# Tuning a nanobody against an ABM domain protein

The starting design is a 112-residue nanobody that has no well-defined way of sitting on its target, an ABM domain-containing protein from Rhodobacterales. Every structure and binding outcome here is predicted, and none is measured.

Target sequence: MKYYVTTTWKHKNQIDRVKMENLLASYKGSNPSVIDTIWFKIDDYTHGAIVTFTSEEEYLKNKHLHQKVREESSKSEQVTMIREEVGNQIAVLSEL

Starting nanobody: EVQLVESGGGLVQAGGSLRLSCVASGIDISHSALAWYRQPPGNERDWVATIIAIYSLYADSVKGRFTVSRDNAKNTLYLQMNSLEPEDTATYYCWDYSREIWGQGTLVTVSS

The two are predicted to dock like this:
């Protein structure tokens, strides 16, 4: 059952779409447990993220890695997480 | 077949340096999340370092002394180990998160 991790991040500097796209691209193929990652702009200094995992078990298996990446990226990208919510999939419209 | 093969281990005096290599065959590791783990004699396998995306991550015990890097042209992951301590004595393994495969390991012995 797919597992979702949703977060909101506050930026010190104005979001640069091209830098964000290049950073996201650097993750492509790095984690087999991640089905997809979506970053979206909430305002000029705030972005949201949706990460879909193959299962809760797969998310938990590498949780220490995810936490370490968040610590390092928060420093280097000058961002702070202000919200996190997680849960198992109920339904996806395109799968129906 | 897909393999990871570590090399560069050996006997070194405390304070010395070694560079470990992990050569991948049958796969392209240029985009993989890759790690180094180590297993001290009689102990469990411990995480050492990970390279993922643009980031390099380290266990607190090796931070500042060890450097993980990747050479995509050689399809090789490296671990540069400086200021080695006897507590660094272990068999070192590389790990590919994408394919969930281990190398066979390379032994590092640090003498006082």
């Amino acid at each position: 059952m797919k597992y979702y991790v949703t977060t909101t991040w506050k930026h010190k500097n104005q979001i640069d779409r091209v830098k964000m796209e290049n950073l996201l691209a650097s993750y492509k193929g790095s984690n087999p447990s991640v089905i997809d990652t979506i970053w979206f702009k909430i305002d000029d200094y705030t972005h949201g993220a949706i990460v879909t995992f193959t299962s809760e078990e797969e998310y938990l298996k590498n949780k220490h890695l995810h936490q370490k990446v968040r610590e390092e990226s928060s420093k280097s990208e000058q961002v702070t997480m202000i919200r996190e919510e997680v849960g198992n999939q109920i339904a996806v419209l395109s799968e129906l | 077949e897909v393999q990871l093969v570590e090399s560069g281990g050996g006997l070194v005096q405390a304070g010395g340096s070694l560079r470990l290599s992990c050569v991948a065959s049958g796969i392209d590791i240029s985009h993989s999340a890759l790690a180094w783990y180590r297993q001290p004699p009689g102990n469990e396998r411990d995480w050492v370092a990970t390279i993922i995306a643009i980031y390099s991550l380290y266990a607190d015990s090796v931070k500042g002394r060890f450097t993980v890097s990747r050479d995509n042209a050689k399809n090789t992951l490296y671990l540069q180990m400086n200021s080695l301590e006897p507590e660094d004595t272990a068999t070192y393994y590389c790990w590919d998160y994408s394919r969930e495969i281990w190398g066979q390991g390379t032994l590092v012995t640090v003498s006082s």

Residues are numbered sequentially along each chain, not by an antibody scheme. Each trial mutates the nanobody and is compared with the incumbent, the best design so far.

## Trial 1: Y97E and E100S

Carrying Y97E and E100S, both in CDR3, the modelled complex appears less stable than the starting design. The pair removes an aromatic ring and moves a negative charge along the loop. Neither version settles on the target, so there are no contacts to explain the decline. The start remains the incumbent.

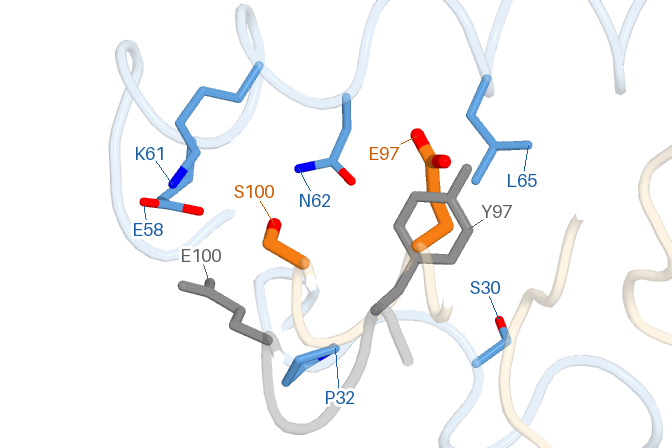
Y97E and E100S near target Ser30, Pro32, Lys61 and Asn62, with old side chains gray, new ones orange and target residues blue. Only one of the repeated predictions is pictured each time, with dashes for its possible hydrogen bonds; a bond that most other predictions lack is treated as absent in the text.

## Trial 2: T50L and Y97M

The combination of T50L in CDR2 and Y97M in CDR3 is predicted to enhance affinity greatly. A defined complex emerges, with Met97 resting against target Asn62 and Leu50 grazing target Val69. Leucine offers a wholly nonpolar surface where threonine had a hydroxyl, and flexible methionine may fit where a rigid ring could not. Either mutation could be responsible, and both are carried forward.

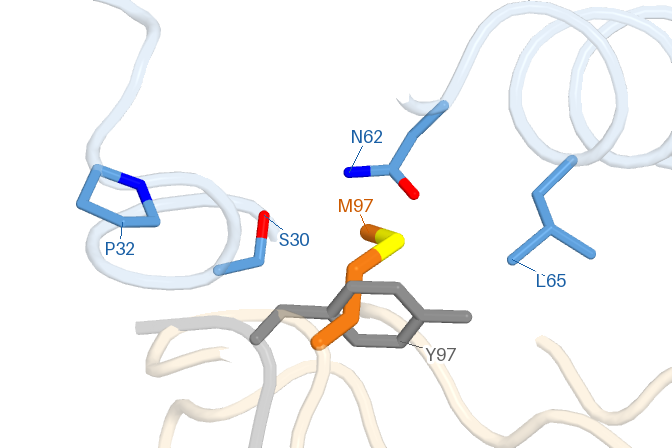
Y97M with target Ser30, Pro32, Asn62 and Leu65.

## Trial 3: S32F and A33V

For the S32F and A33V variant, predicted binding weakens sharply. In the incumbent, these small CDR1 residues just reach a target loop, Ser32 at Gly29 and Ser30, and Ala33 at Ser30. With both enlarged, the nanobody loses its defined placement. Crowding against the loop is a plausible cause, though I cannot say which side chain is to blame.

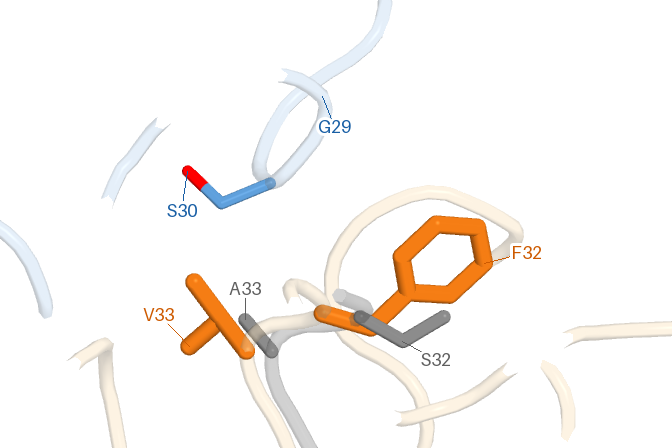
S32F and A33V with target Gly29 and Ser30.

## Trial 4: A33H and L57V

With A33H in CDR1 and L57V in CDR2, the computed complex appears far less stable than the incumbent. Ala33 lightly touches target Ser30, while Leu57 lies along a target helix at Lys68, Val69 and Glu72. Enlarging the first and shortening the second leaves no reliable docking arrangement. This trial alone cannot distinguish crowding at one site from lost packing at the other.

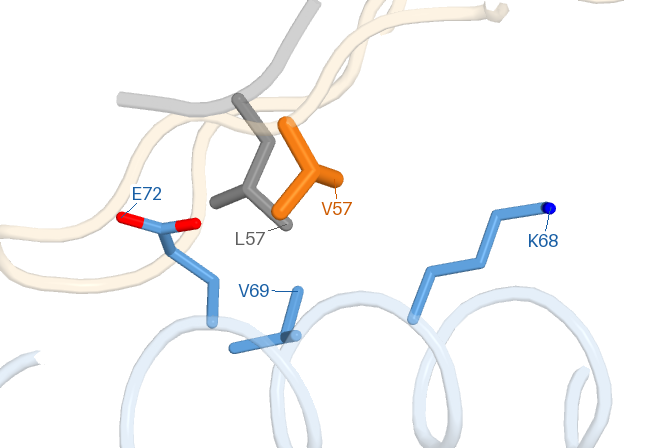
L57V with target Lys68, Val69 and Glu72.

## Trial 5: L57V

On its own, L57V is predicted to enhance affinity. Val57 keeps leucine's contacts with target Lys68, Val69 and Glu72, and the gains come elsewhere. The nanobody's framework Asp60 forms a salt bridge with target Lys68, and its CDR3 Ser98 settles against target Ser30 and hydrogen-bonds to the backbone of Gly29.

The shorter side chain may let the whole face seat more snugly. The result also points to A33H as the likely liability in trial 4. L57V joins the incumbent.

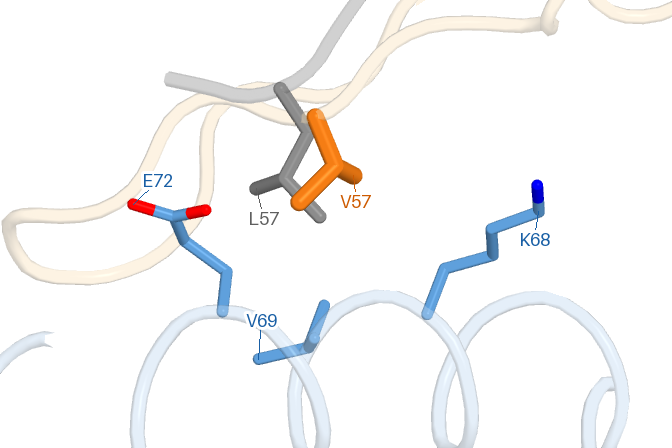
L57V beside target Lys68, Val69 and Glu72.

## Trial 6: Y55F and Y58L

For the variant with Y55F and Y58L, both in CDR2, the expected strength of binding shrinks greatly. Tyr55 nestles among target Leu23, Tyr27, Glu72 and Ser73 and hydrogen-bonds to Glu77. Phe55 keeps much of that packing and reaches Ser76, but loses Glu72 and has no hydroxyl to offer Glu77.

Meanwhile, Leu58 gives up the faint contact Tyr58 makes with target Lys68. I suspect the missing hydrogen bond, but the two mutations are not separated here.

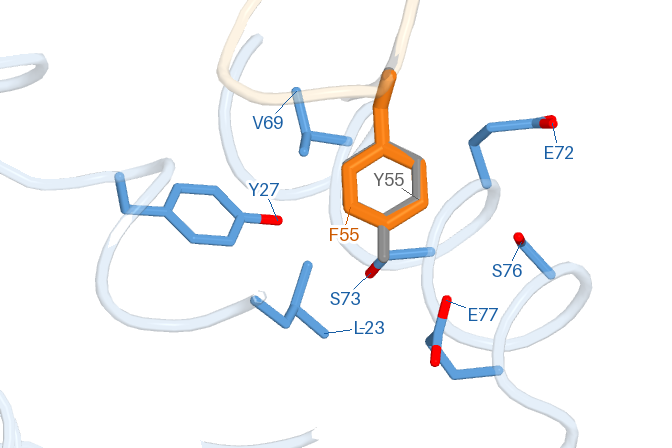
Y55F with target Leu23, Tyr27, Glu72, Ser73, Ser76 and Glu77.

## Trial 7: A53P

Carrying A53P in CDR2, the modelled complex appears less stable than the incumbent. Ala53 fits against target Ser26 and Tyr27, whereas proline only brushes Ser26. Its neighbours shift too: Ile54 gains target Ser26 and Tyr55 gains Ser76, but Ile52 loses Ser30 and Val69. Proline restricts the backbone and may reshape the loop, with the new contacts apparently failing to repay the old.

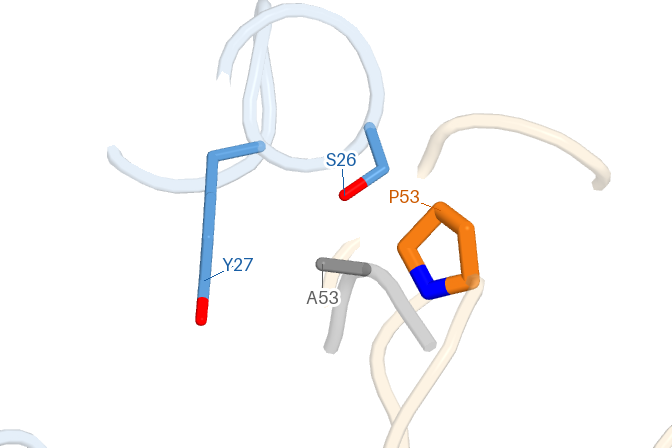
A53P with target Ser26 and Tyr27.

## Trial 8: S98G

The CDR3 mutation S98G is predicted to reduce affinity. Ser98 lies against target Ser30 and hydrogen-bonds to the backbone at Gly29 and Ser30. Glycine makes only glancing contact with Ser30, Asn31 and Pro32. A small hydroxyl side chain suits a loop's exposed backbone, and removing it probably costs an anchor while making CDR3 more flexible.

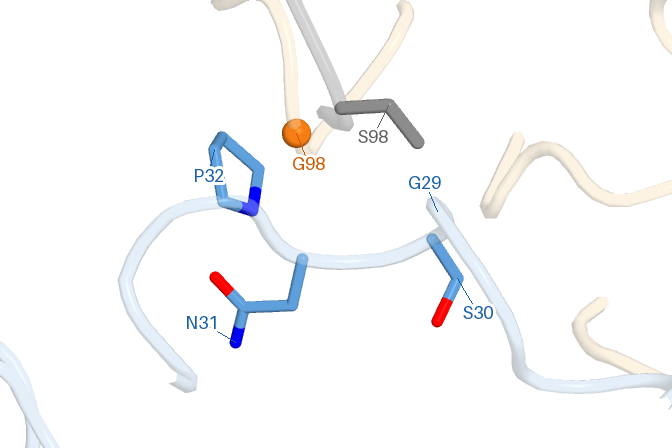
S98G with target Gly29, Ser30, Asn31 and Pro32.

## Trial 9: I54T

For the I54T variant, predicted binding holds about level. In CDR2, Ile54 leans on target Leu23, while threonine makes no lasting contact. Elsewhere the nanobody's Leu50 gains packing with target Leu65 and Val69, and Tyr55 with Val69. Against that, Ala33 and Ile52 lose target Ser30, and the Asp60 salt bridge to target Lys68 disappears.

These exchanges seem to balance, suggesting that Ile54's contact is dispensable. The incumbent keeps its isoleucine.

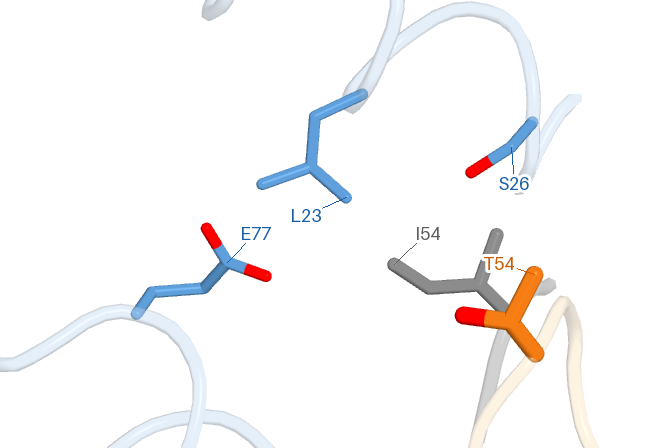
I54T with target Leu23, Ser26 and Glu77.

## Trial 10: I54R and Y55S

With I54R and Y55S in CDR2, the computed complex appears much less stable than the incumbent. Arg54 only skims target Leu23. Ser55 replaces the tyrosine's broad packing and its bond to target Glu77 with faint contacts at Tyr27, Val69 and Ser73.

Leu50 gains target Leu65 and Val69, but the nanobody loses the contacts of Ile52 with Ser30, Asp60 with Lys68 and Ser98 with the Gly29 backbone. Similar shifts are mostly tolerated in trial 9, which makes the missing ring the likelier cause.

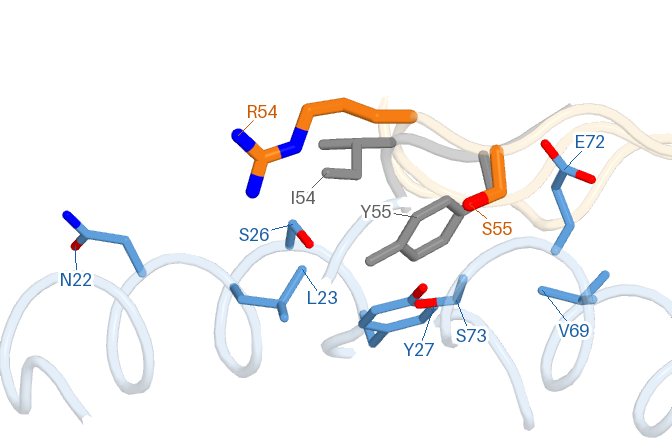
Y55S and I54R with target Leu23, Ser26, Tyr27, Val69, Glu72 and Ser73.

## Trial 11: Y55S

Y55S alone is predicted to reduce affinity severely. Serine hydrogen-bonds to target Tyr27, but gives up the packing against Leu23, Tyr27, Glu72 and Ser73, as well as the bond to Glu77. So this mutation is enough for a loss like that in trial 10. A hydroxyl by itself seems inadequate: tyrosine's ring both fills the space between the target helices and carries that group out to Glu77.

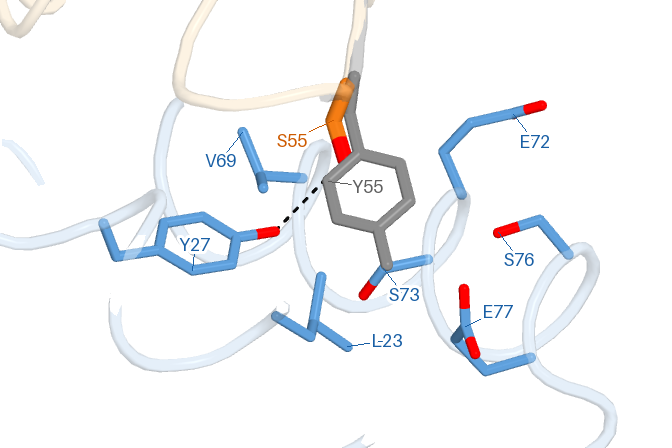
Y55S with target Leu23, Tyr27, Glu72, Ser73 and Glu77.

## Trial 12: V57Y

For the V57Y variant, the expected strength of binding falls steeply. Val57 sits against target Lys68, Val69 and Glu72, and with tyrosine there the complex no longer has a dependable geometry. Valine does best at this position, leucine less well and tyrosine poorly, consistent with limited room against the helix.

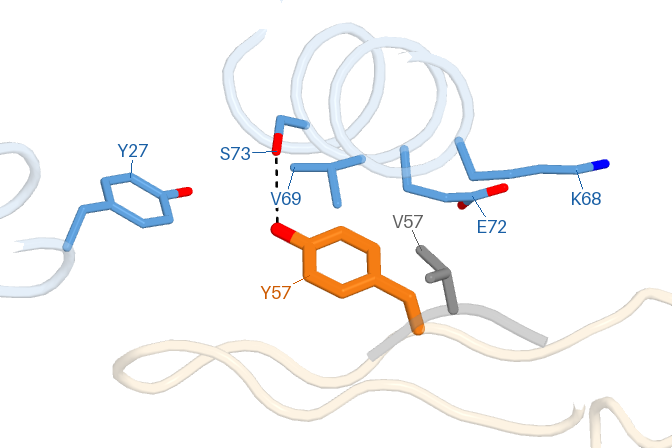
V57Y with target Tyr27, Lys68, Val69, Glu72 and Ser73.

## Trial 13: I54Q and M97N

Carrying I54Q in CDR2 and M97N in CDR3, the modelled complex appears less stable than the incumbent. Gln54 trades packing against target Leu23 for a hydrogen bond to Glu77. Asn97 trades packing against target Asn62 for a hydrogen bond to the Ser30 backbone. The nanobody's Tyr55 also gains target Ser76, and its Glu100 gains Pro32.

New hydrogen bonds need not be a net gain, since polar groups must give up water to form them. That may be the cost here, although neither mutation is isolated.

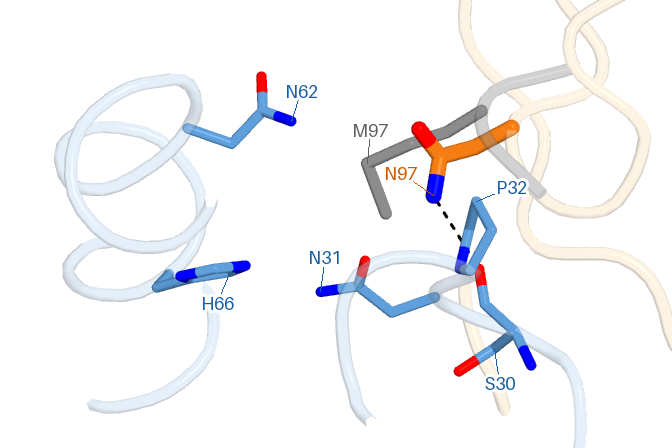
M97N with target Ser30, Asn31, Pro32, Asn62 and His66.

## Trial 14: A33L

The CDR1 mutation A33L is predicted to cause a large loss of affinity. Ala33 now fits closely against target Ser30, whereas leucine only grazes Ser30 and Val69. Leu50 gains target Val69 and Trp95 gains Leu65, but Ile54 loses Leu23, Val57 loses Val69, and Asp60 loses its salt bridge to Lys68.

The larger side chain seems to lever the nanobody out of position. This agrees with the paired trials that place valine and histidine here.

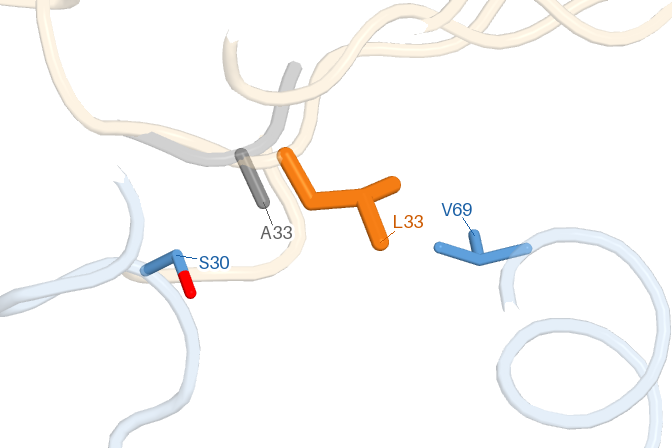
A33L with target Ser30 and Val69.

## Trial 15: S56N and R99H

For the variant with S56N in CDR2 and R99H in CDR3, predicted binding grows stronger. Asn56 just brushes target Glu72, as serine does, and neither arginine nor histidine at position 99 holds a contact with the target. The gain is next door, where the nanobody's Glu100 comes to rest against target Pro32.

An indirect effect on loop shape is possible, but the contacts do not really explain the result or assign it to either mutation. Both enter the incumbent.

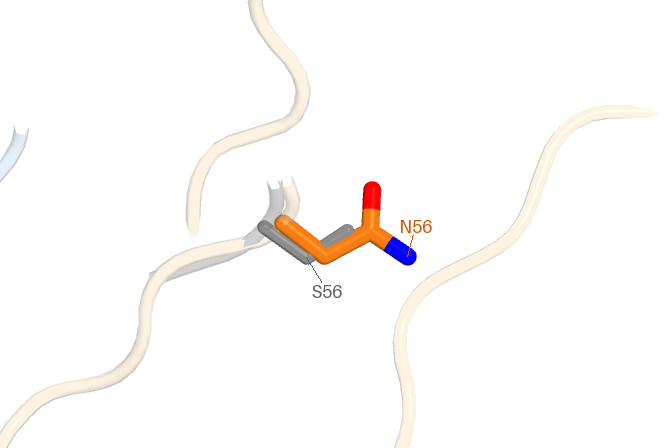
A close-up of S56N, with no target residue near enough to be drawn.

## Trial 16: W95Y

With W95Y in CDR3, the computed complex appears less stable than the incumbent. Trp95 lightly touches target Asn62 and Leu65, while the smaller tyrosine keeps neither contact. The nanobody's Met97 also loses its packing against target Asn31. The indole may therefore support the shape of CDR3 more than its modest direct contacts suggest. Trp95 stays.

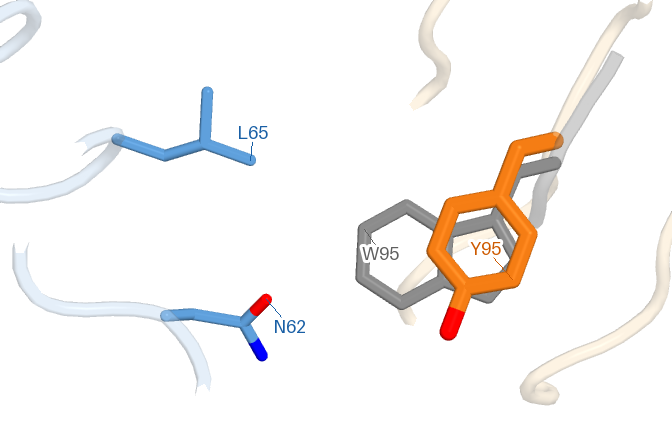
W95Y with target Asn62 and Leu65.

## The best design and what the target wants

The best design is the incumbent from trial 15, carrying T50L, S56N, L57V, Y97M and R99H. It has a confidently modelled interface and is predicted to bind far better than the start.

Final nanobody: EVQLVESGGGLVQAGGSLRLSCVASGIDISHSALAWYRQPPGNERDWVALIIAIYNVYADSVKGRFTVSRDNAKNTLYLQMNSLEPEDTATYYCWDMSHEIWGQGTLVTVSS

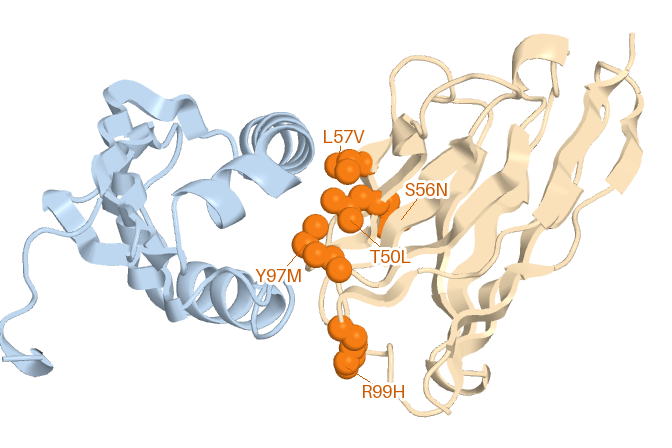
The final complex, with the target pale blue, the nanobody pale orange and side chains that differ from the start as orange spheres.

The predictions favor a CDR2 fitted closely to the target's helices. Tyr55 is central, with its ring among target Leu23, Tyr27, Glu72, Ser73 and Ser76 and its hydroxyl bonded to Glu77. Around it, hydrophobic Ile52 meets target Tyr27, Ser30 and Val69, small Ala53 meets Ser26 and Tyr27, and compact Val57 meets Val69 and Glu72. Position 54 is more forgiving and accepts threonine.

At the target loop from Gly29 to Pro32, the models prefer a small Ala33 and a Ser98 that can bond to the backbone. They also favor Trp95, and the pairing of Leu50 with Met97, which ends up against target Asn31. Framework Trp47 covers target Leu65 and Lys68, while the nanobody's acidic Asp60 and Glu100 pair with target Lys68 and Lys61, respectively, though these three are not tested individually.

The predictions argue against bulk at positions 33 and 57, proline at 53, glycine at 98, and stripping the ring from 55. They also caution against assuming that new hydrogen bonds will repay lost packing.